# Mutating a nanobody against a bacterial cupin type-2 domain-containing protein

Target sequence: MNLFDNVPTNLPSELVEVLAEGQSVRIERIVSTGHTTEPGTWYDQEQDEWVVVLKGEAKLSFDDGEPVTMKPGDHLLIPAHRRHRVEWTTKKEPTLWLAVFFEKVSGTFLAE

Starting nanobody (VHH): EVQLVESGGGLVQAGGSLRLSCVASGITSKFGKLAWYRQPPGNERDWVATIHGTNTMYADSVKGRFTVSRDNAKNTLYLQMNSLEPEDTATYYCWDSYRAIWGQGTLVTVSS

Predicted complex (target, then binder):
């Protein structure tokens, strides 16, 4: 099974596929084709998220820090409750993300 | 093979409440990102609410009045609609990001 297989190119909204899920972890394959997080909204999630861009290019915005542009191979850990949004994804090709959501064993800090 | 079936629509007086359901046939807990959209008579389909993992996001026009949730064991997405206004009159659609499919819609009419 290859993450780069069957990448759709014209979606009405981003595709989110759950690849694996356990009691404390969820792994998602995400495909964006120019999509952004809905205007005026932010992700604010209970779990930590480690995310990598495998293809394409994207920009993440945070309400408490500098935006981050992500190219293939770039990865980031987003702590639980750190508000973020997808500001931009390239329209030149699909952006393929691999995201891992997991629970910390100890307390969570929202800021670096 | 997989279908989304919305239900729970109907006629309700302003100030009333409705709970919409969207049931996915033939699958269990593989939802990645689910959303509600609505199409007012003679208008385009507008985003209403999204649930992605533990994140919920709402359009400004429904924030504080509508609540999206899901029950993975029942393969069901819910939209609890409170304090309904005539402007909420629309056909409500669910959208499943994993399969990139829409439901058939359920009509909500809010009378003054």

The site combined target strand residues (L15–V18, E21, R26, E28) with loops at L11–E14 and E38–Q47. It was rich in acidic side chains, with nonpolar surface at V16, V18 and Y43. The nanobody met it with all three CDRs and framework residue W47.

Numbering runs sequentially along each chain, without an antibody scheme. All structures and effects here were computed, and none was confirmed by experiment. Each round mutated the current lead, initially the starting nanobody, and was compared with it.

## Round 1: K33F

K33F in CDR1 appeared to impair predicted binding. The lysine had formed a salt bridge with target E14 and packed against target V16. The variant could not be placed reliably, but losing a positive charge beside an acidic surface was a plausible cause.

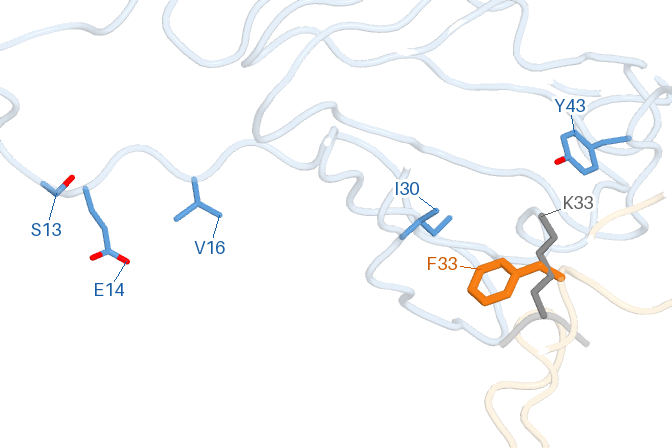
K33F near target E14, V16 and Y43, with the old side chain gray, the new one orange and target residues blue. Dashes in these pictures mark polar contacts in a single prediction; the discussion ignores those that don't recur across predictions.

## Round 2: S97T/Y98H

The S97T/Y98H variant was judged about equal in predicted binding. In CDR3, S97 had rested on target V16 and Y98 on target E17. No trustworthy pose emerged, so contacts could not explain the tie, and the pair was not kept.

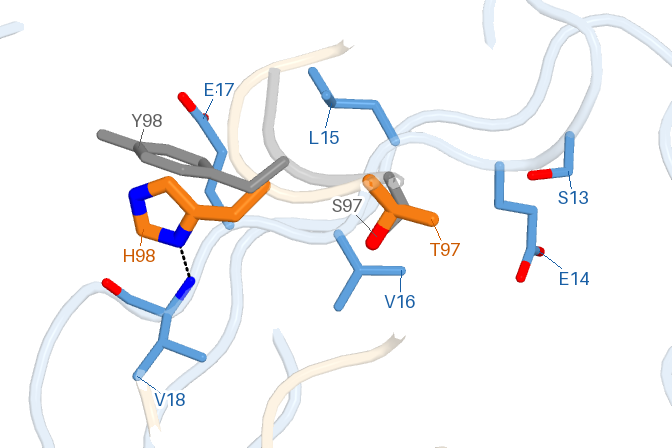
S97T/Y98H beside target S13 through V18.

## Round 3: F31R/Y98H

Introducing F31R/Y98H greatly increased predicted affinity, and this became the current lead. In CDR1, F31 had only grazed target V18. R31 made a backbone hydrogen bond to target E21 and packed on target R26 despite their like charges.

H98 kept the contact with target E17, added packing on V18, and hydrogen-bonded to the target backbone at V16 and V18. Binder K30 and Y37 gained hydrogen bonds to target E21 and S13, while binder H52 left target V16. This round alone could not divide the credit.

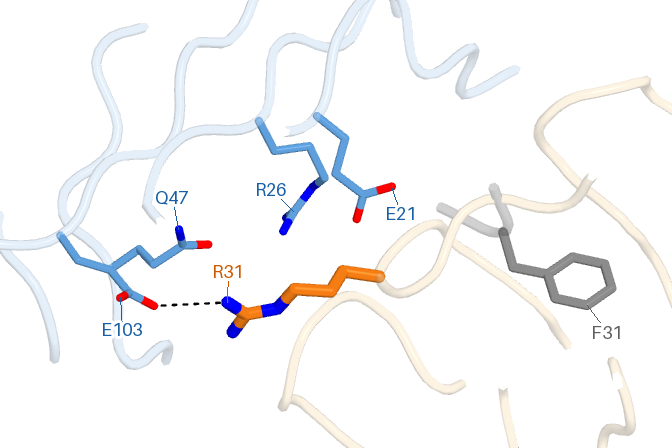
F31R near target E21, R26 and Q47, with the old binder overlaid on the new pose.

## Round 4: G32F

Incorporating G32F sharply reduced predicted affinity. This CDR1 glycine had lightly brushed target V18, and the variant had no dependable pose. The loop may have lacked room for a ring or needed glycine's backbone freedom.

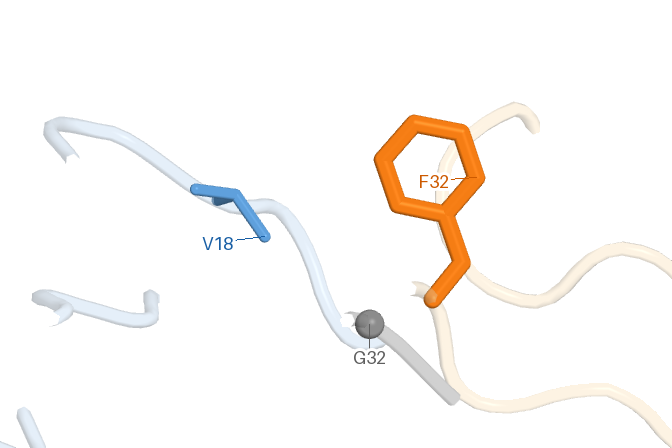
G32F beside target V18.

## Round 5: S29G

With S29G, modeled binding deteriorated. The CDR1 serine had packed on target V18 and hydrogen-bonded to E21, whereas glycine held no stable contact. Binder K30 and R31 also lost their backbone bonds to target E21, although binder S97 gained a bond to the target V16 backbone. A side chain here probably helped seat the loop.

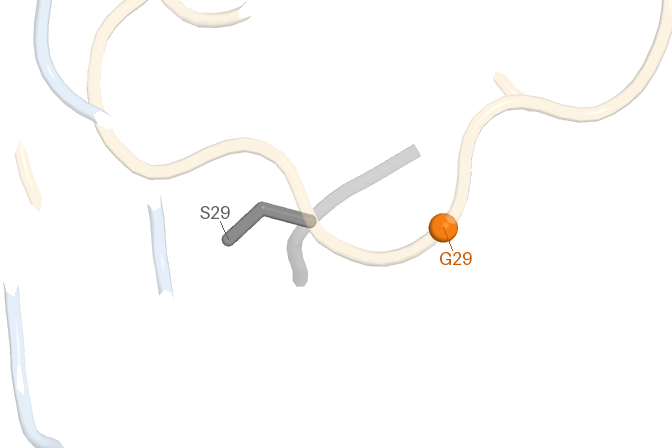
S29G with the old binder overlaid on the new pose and no target residue near enough to draw.

## Round 6: T54D

T54D was predicted to enhance affinity and was carried forward. In CDR2, threonine had simply packed on target E46. Aspartate packed on both Q45 and E46 and hydrogen-bonded to the E46 backbone. That bond apparently outweighed the cost of bringing two negative charges together.

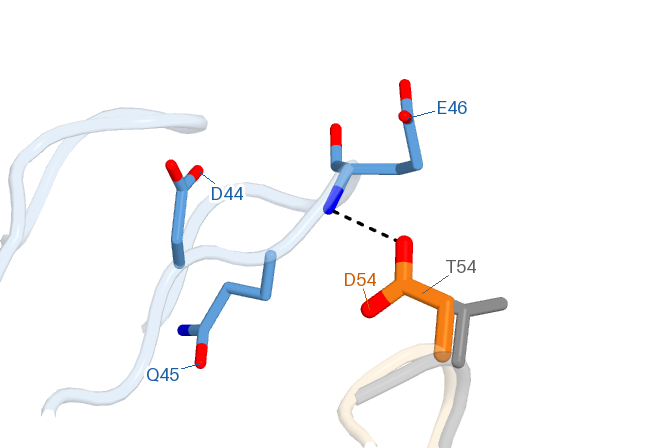
T54D beside target D44, Q45 and E46.

## Round 7: H98R

H98R appeared to impair modeled binding severely. Histidine's packing and hydrogen bonds along target V16–V18 gave way to glancing contact with L15 and V16. Binder Y37 lost its bond to target S13, and some new packing by binder R31 and H52 did not compensate. Fit against the strand seemed to matter more here than positive charge.

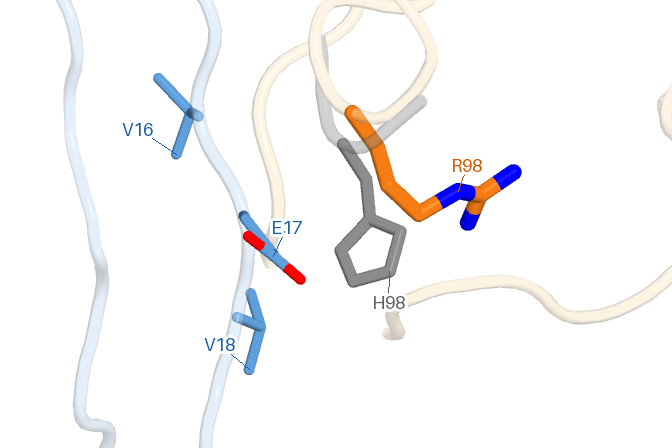
H98R beside target V16, E17 and V18.

## Round 8: N55Q

Predicted binding for N55Q was judged equivalent, so the lead stayed. Both amides at this CDR2 position packed on target Y43 and hydrogen-bonded to the D44 backbone. The longer glutamine added packing on target D44 and Q45 without evident benefit.

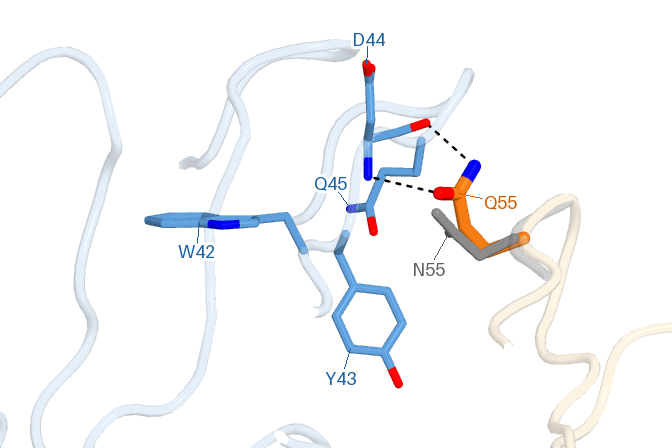
N55Q beside target W42 through Q45.

## Round 9: R31F/D54T

Introducing R31F/D54T, a double reversion, decreased predicted affinity. F31 kept the backbone bond to target E21 and the packing on R26, while T54 lost the target Q45 contact and the E46 backbone bond. The loss at 54 agreed with round 6, but either mutation could have contributed.

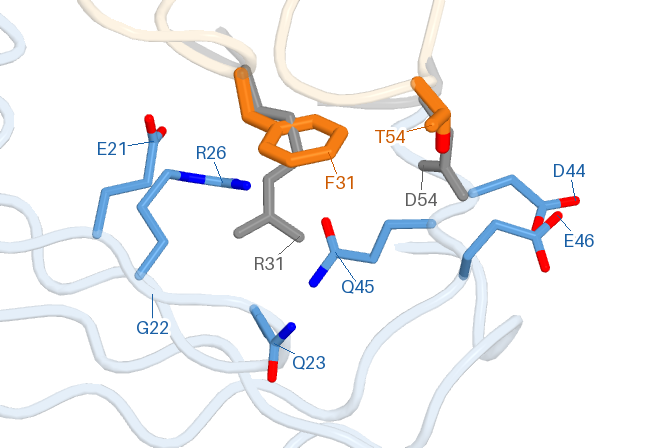
R31F/D54T with target E21, R26 and D44 through E46.

## Round 10: R31F

R31F alone also reduced predicted affinity. Phenylalanine gave up target E21 and R26 and merely skimmed V18. Binder Y37 lost its bond to target S13, while binder H52 regained target V16. This isolated a benefit for arginine, perhaps from its charge on a broadly acidic site, since phenylalanine had managed similar contacts in round 9.

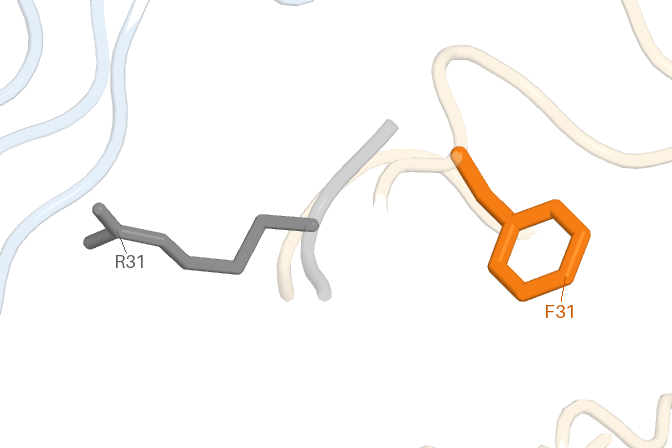
R31F with the old binder overlaid on the new pose and no target residue within drawing range.

## Round 11: S29T

With S29T, modeled binding held steady and the lead was unchanged. Threonine kept the packing on target V18 but lost the hydrogen bond to E21. Set beside S29G, this suggested that the packing mattered more than that bond.

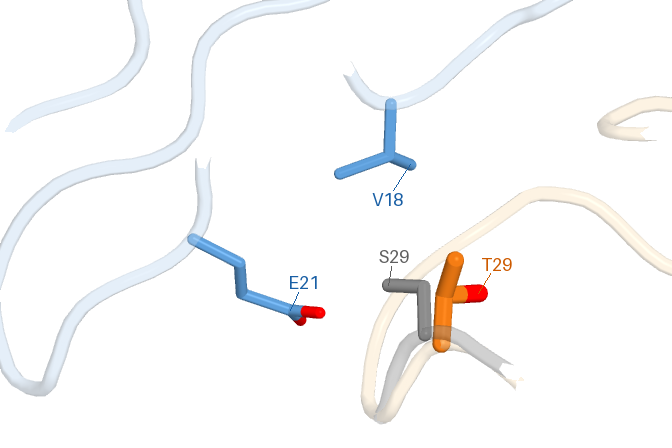
S29T beside target V18 and E21.

## Round 12: T56I/M57F

T56I/M57F in CDR2 was predicted to enhance affinity and became the current lead. Neither residue at 56 touched the target consistently. M57 had packed on target T41 and Y43, and the broader F57 ring also covered E38 and W42.

Target E38 gained a salt bridge from binder K33 and a hydrogen bond from binder T50. Binder W47 shifted from target T41 to P39, and binder D54's close charge pairing with target E46 disappeared. The contacts pointed toward F57, but an indirect effect of I56 could not be excluded.

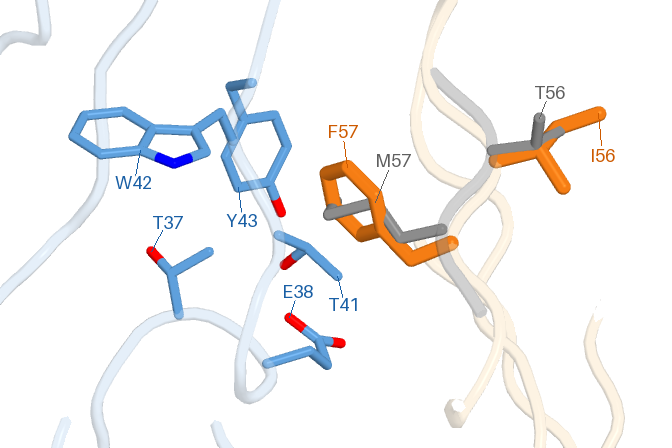
T56I/M57F near target E38, T41, W42 and Y43.

## Round 13: F57M/S97I

F57M/S97I appeared to weaken predicted binding drastically, and gave no reliable pose. It removed the ring lying on target E38 and T41–Y43, and put a branched side chain where S97 had packed and paired backbones with target V16. Either could have been responsible.

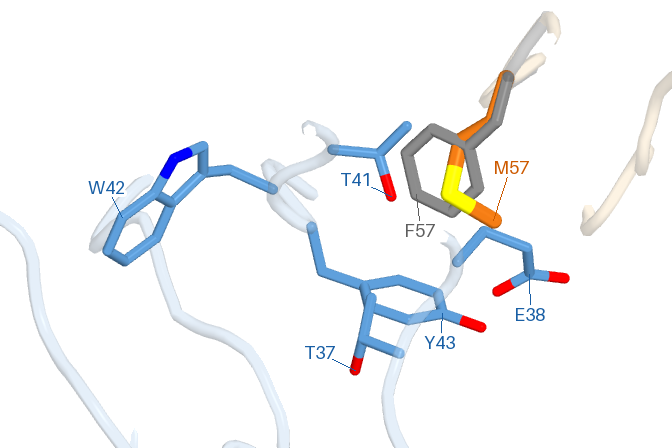
F57M near target E38, T41 and Y43, with the variant overlaid on the earlier pose.

## Round 14: S29E/D54Y

The S29E/D54Y variant was judged much worse in modeled binding. E29 still packed on target V18 but lost the bond to E21, while Y54 lost its hold on target E46 altogether. Binder N55 and F57 lost packing on target D44 and E38, respectively, and a new salt bridge from binder R31 to target E21 did not compensate. Tyrosine may have been too bulky, though the mutations were not separated.

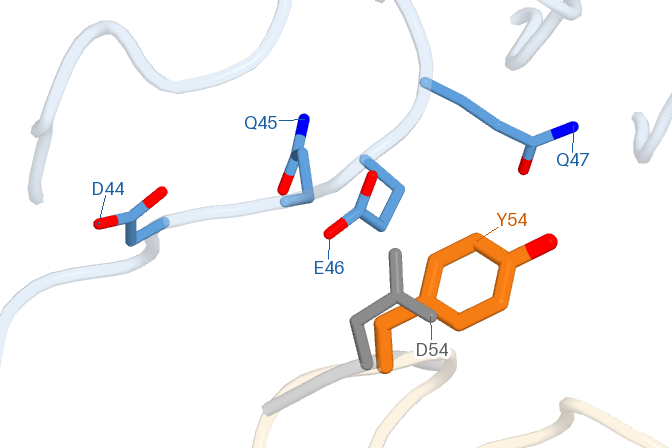
D54Y near target D44 through Q47.

## Round 15: H52M/A100M

Introducing H52M/A100M greatly decreased predicted affinity and left the pose uncertain. H52 in CDR2 had hydrogen-bonded to target E28 and Y43, which methionine could hardly replicate. A100 in CDR3 had only grazed target L11 and L15. Lost polar bonds were a likely cause, but crowding at 100 was also possible.

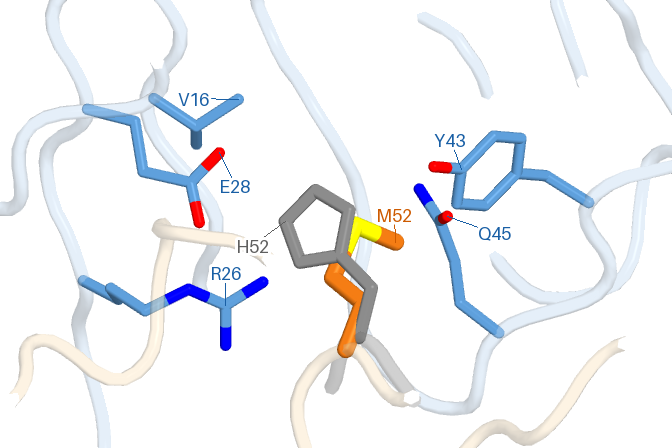
H52M near target E28 and Y43, with the variant overlaid on the earlier pose.

## Round 16: S97H

Incorporating S97H boosted predicted affinity, and it was kept. Histidine preserved serine's packing and backbone pairing with target V16 and added a hydrogen bond to the E14 backbone. Binder K33 also gained a bond to target Y43. The polar ring probably offered reach that serine lacked.

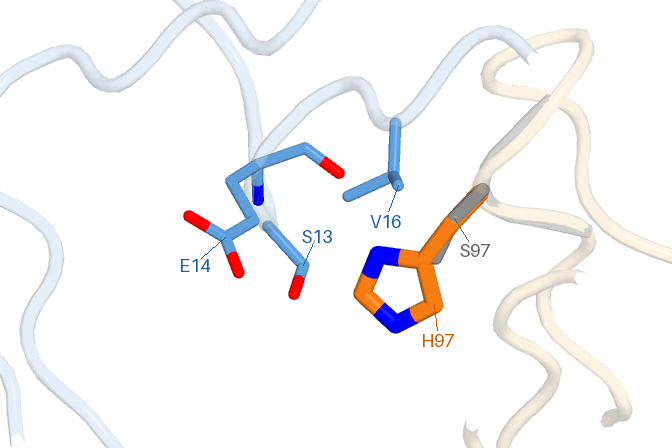
S97H beside target S13, E14 and V16.

## Round 17: H98Y

With H98Y, modeled binding deteriorated sharply. Tyrosine still packed on target E17 and V18 but lost the hydrogen bond to the V18 backbone. This isolated histidine's value and suggested that aromatic packing alone was not enough.

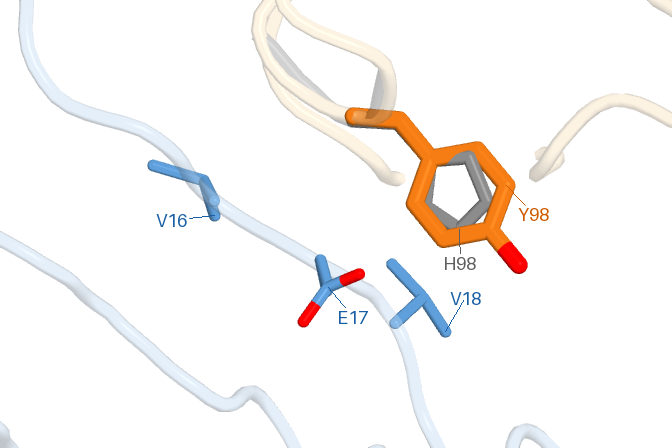
H98Y beside target V16, E17 and V18.

## The resulting design

The best design came from round 16 and carried F31R/T54D/T56I/M57F/S97H/Y98H. It had a confidently modeled interface and was predicted to bind far better than the start.

Final sequence: EVQLVESGGGLVQAGGSLRLSCVASGITSKRGKLAWYRQPPGNERDWVATIHGDNIFYADSVKGRFTVSRDNAKNTLYLQMNSLEPEDTATYYCWDHHRAIWGQGTLVTVSS

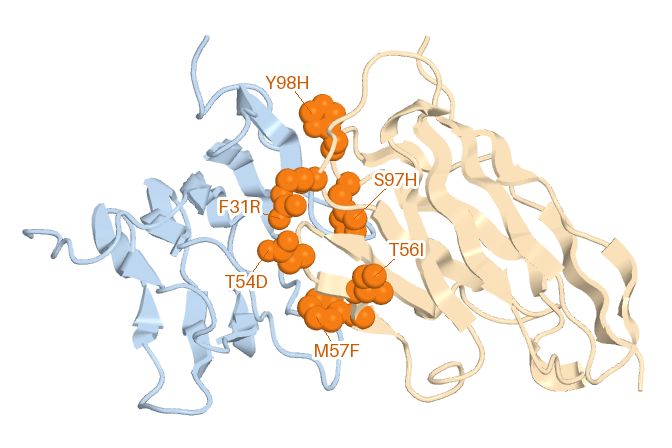
The whole complex, with the target pale blue, the binder pale orange and side chains that differ from the start as orange spheres.

## What this target wants from a binder

The predictions favored polar side chains that reached the target's backbone: histidines at binder 97 and 98 along target E14–V18, and aspartate at 54 against target E46. Either amide served at binder 55, by target D44.

In CDR1, they favored serine or threonine at 29 against target V18, glycine at 32, arginine at 31, and lysine at 33 bridging target E14 and E38. With less certainty, because the mutations came in pairs, they supported binder H52 at target E28 and Y43, and binder F57, alongside I56, over target E38 and T41–Y43. Binder Y37, W47, T50, W95 and W102 also made contact but were never varied.

The predictions argued against phenylalanine at binder 31–33, glycine at 29, and arginine or tyrosine at 98. Tyrosine at 54 and β-branched residues at 97 remained suspects only. Charge alone was a poor guide on this acidic site, where an added aspartate helped at 54 and an added arginine hurt at 98.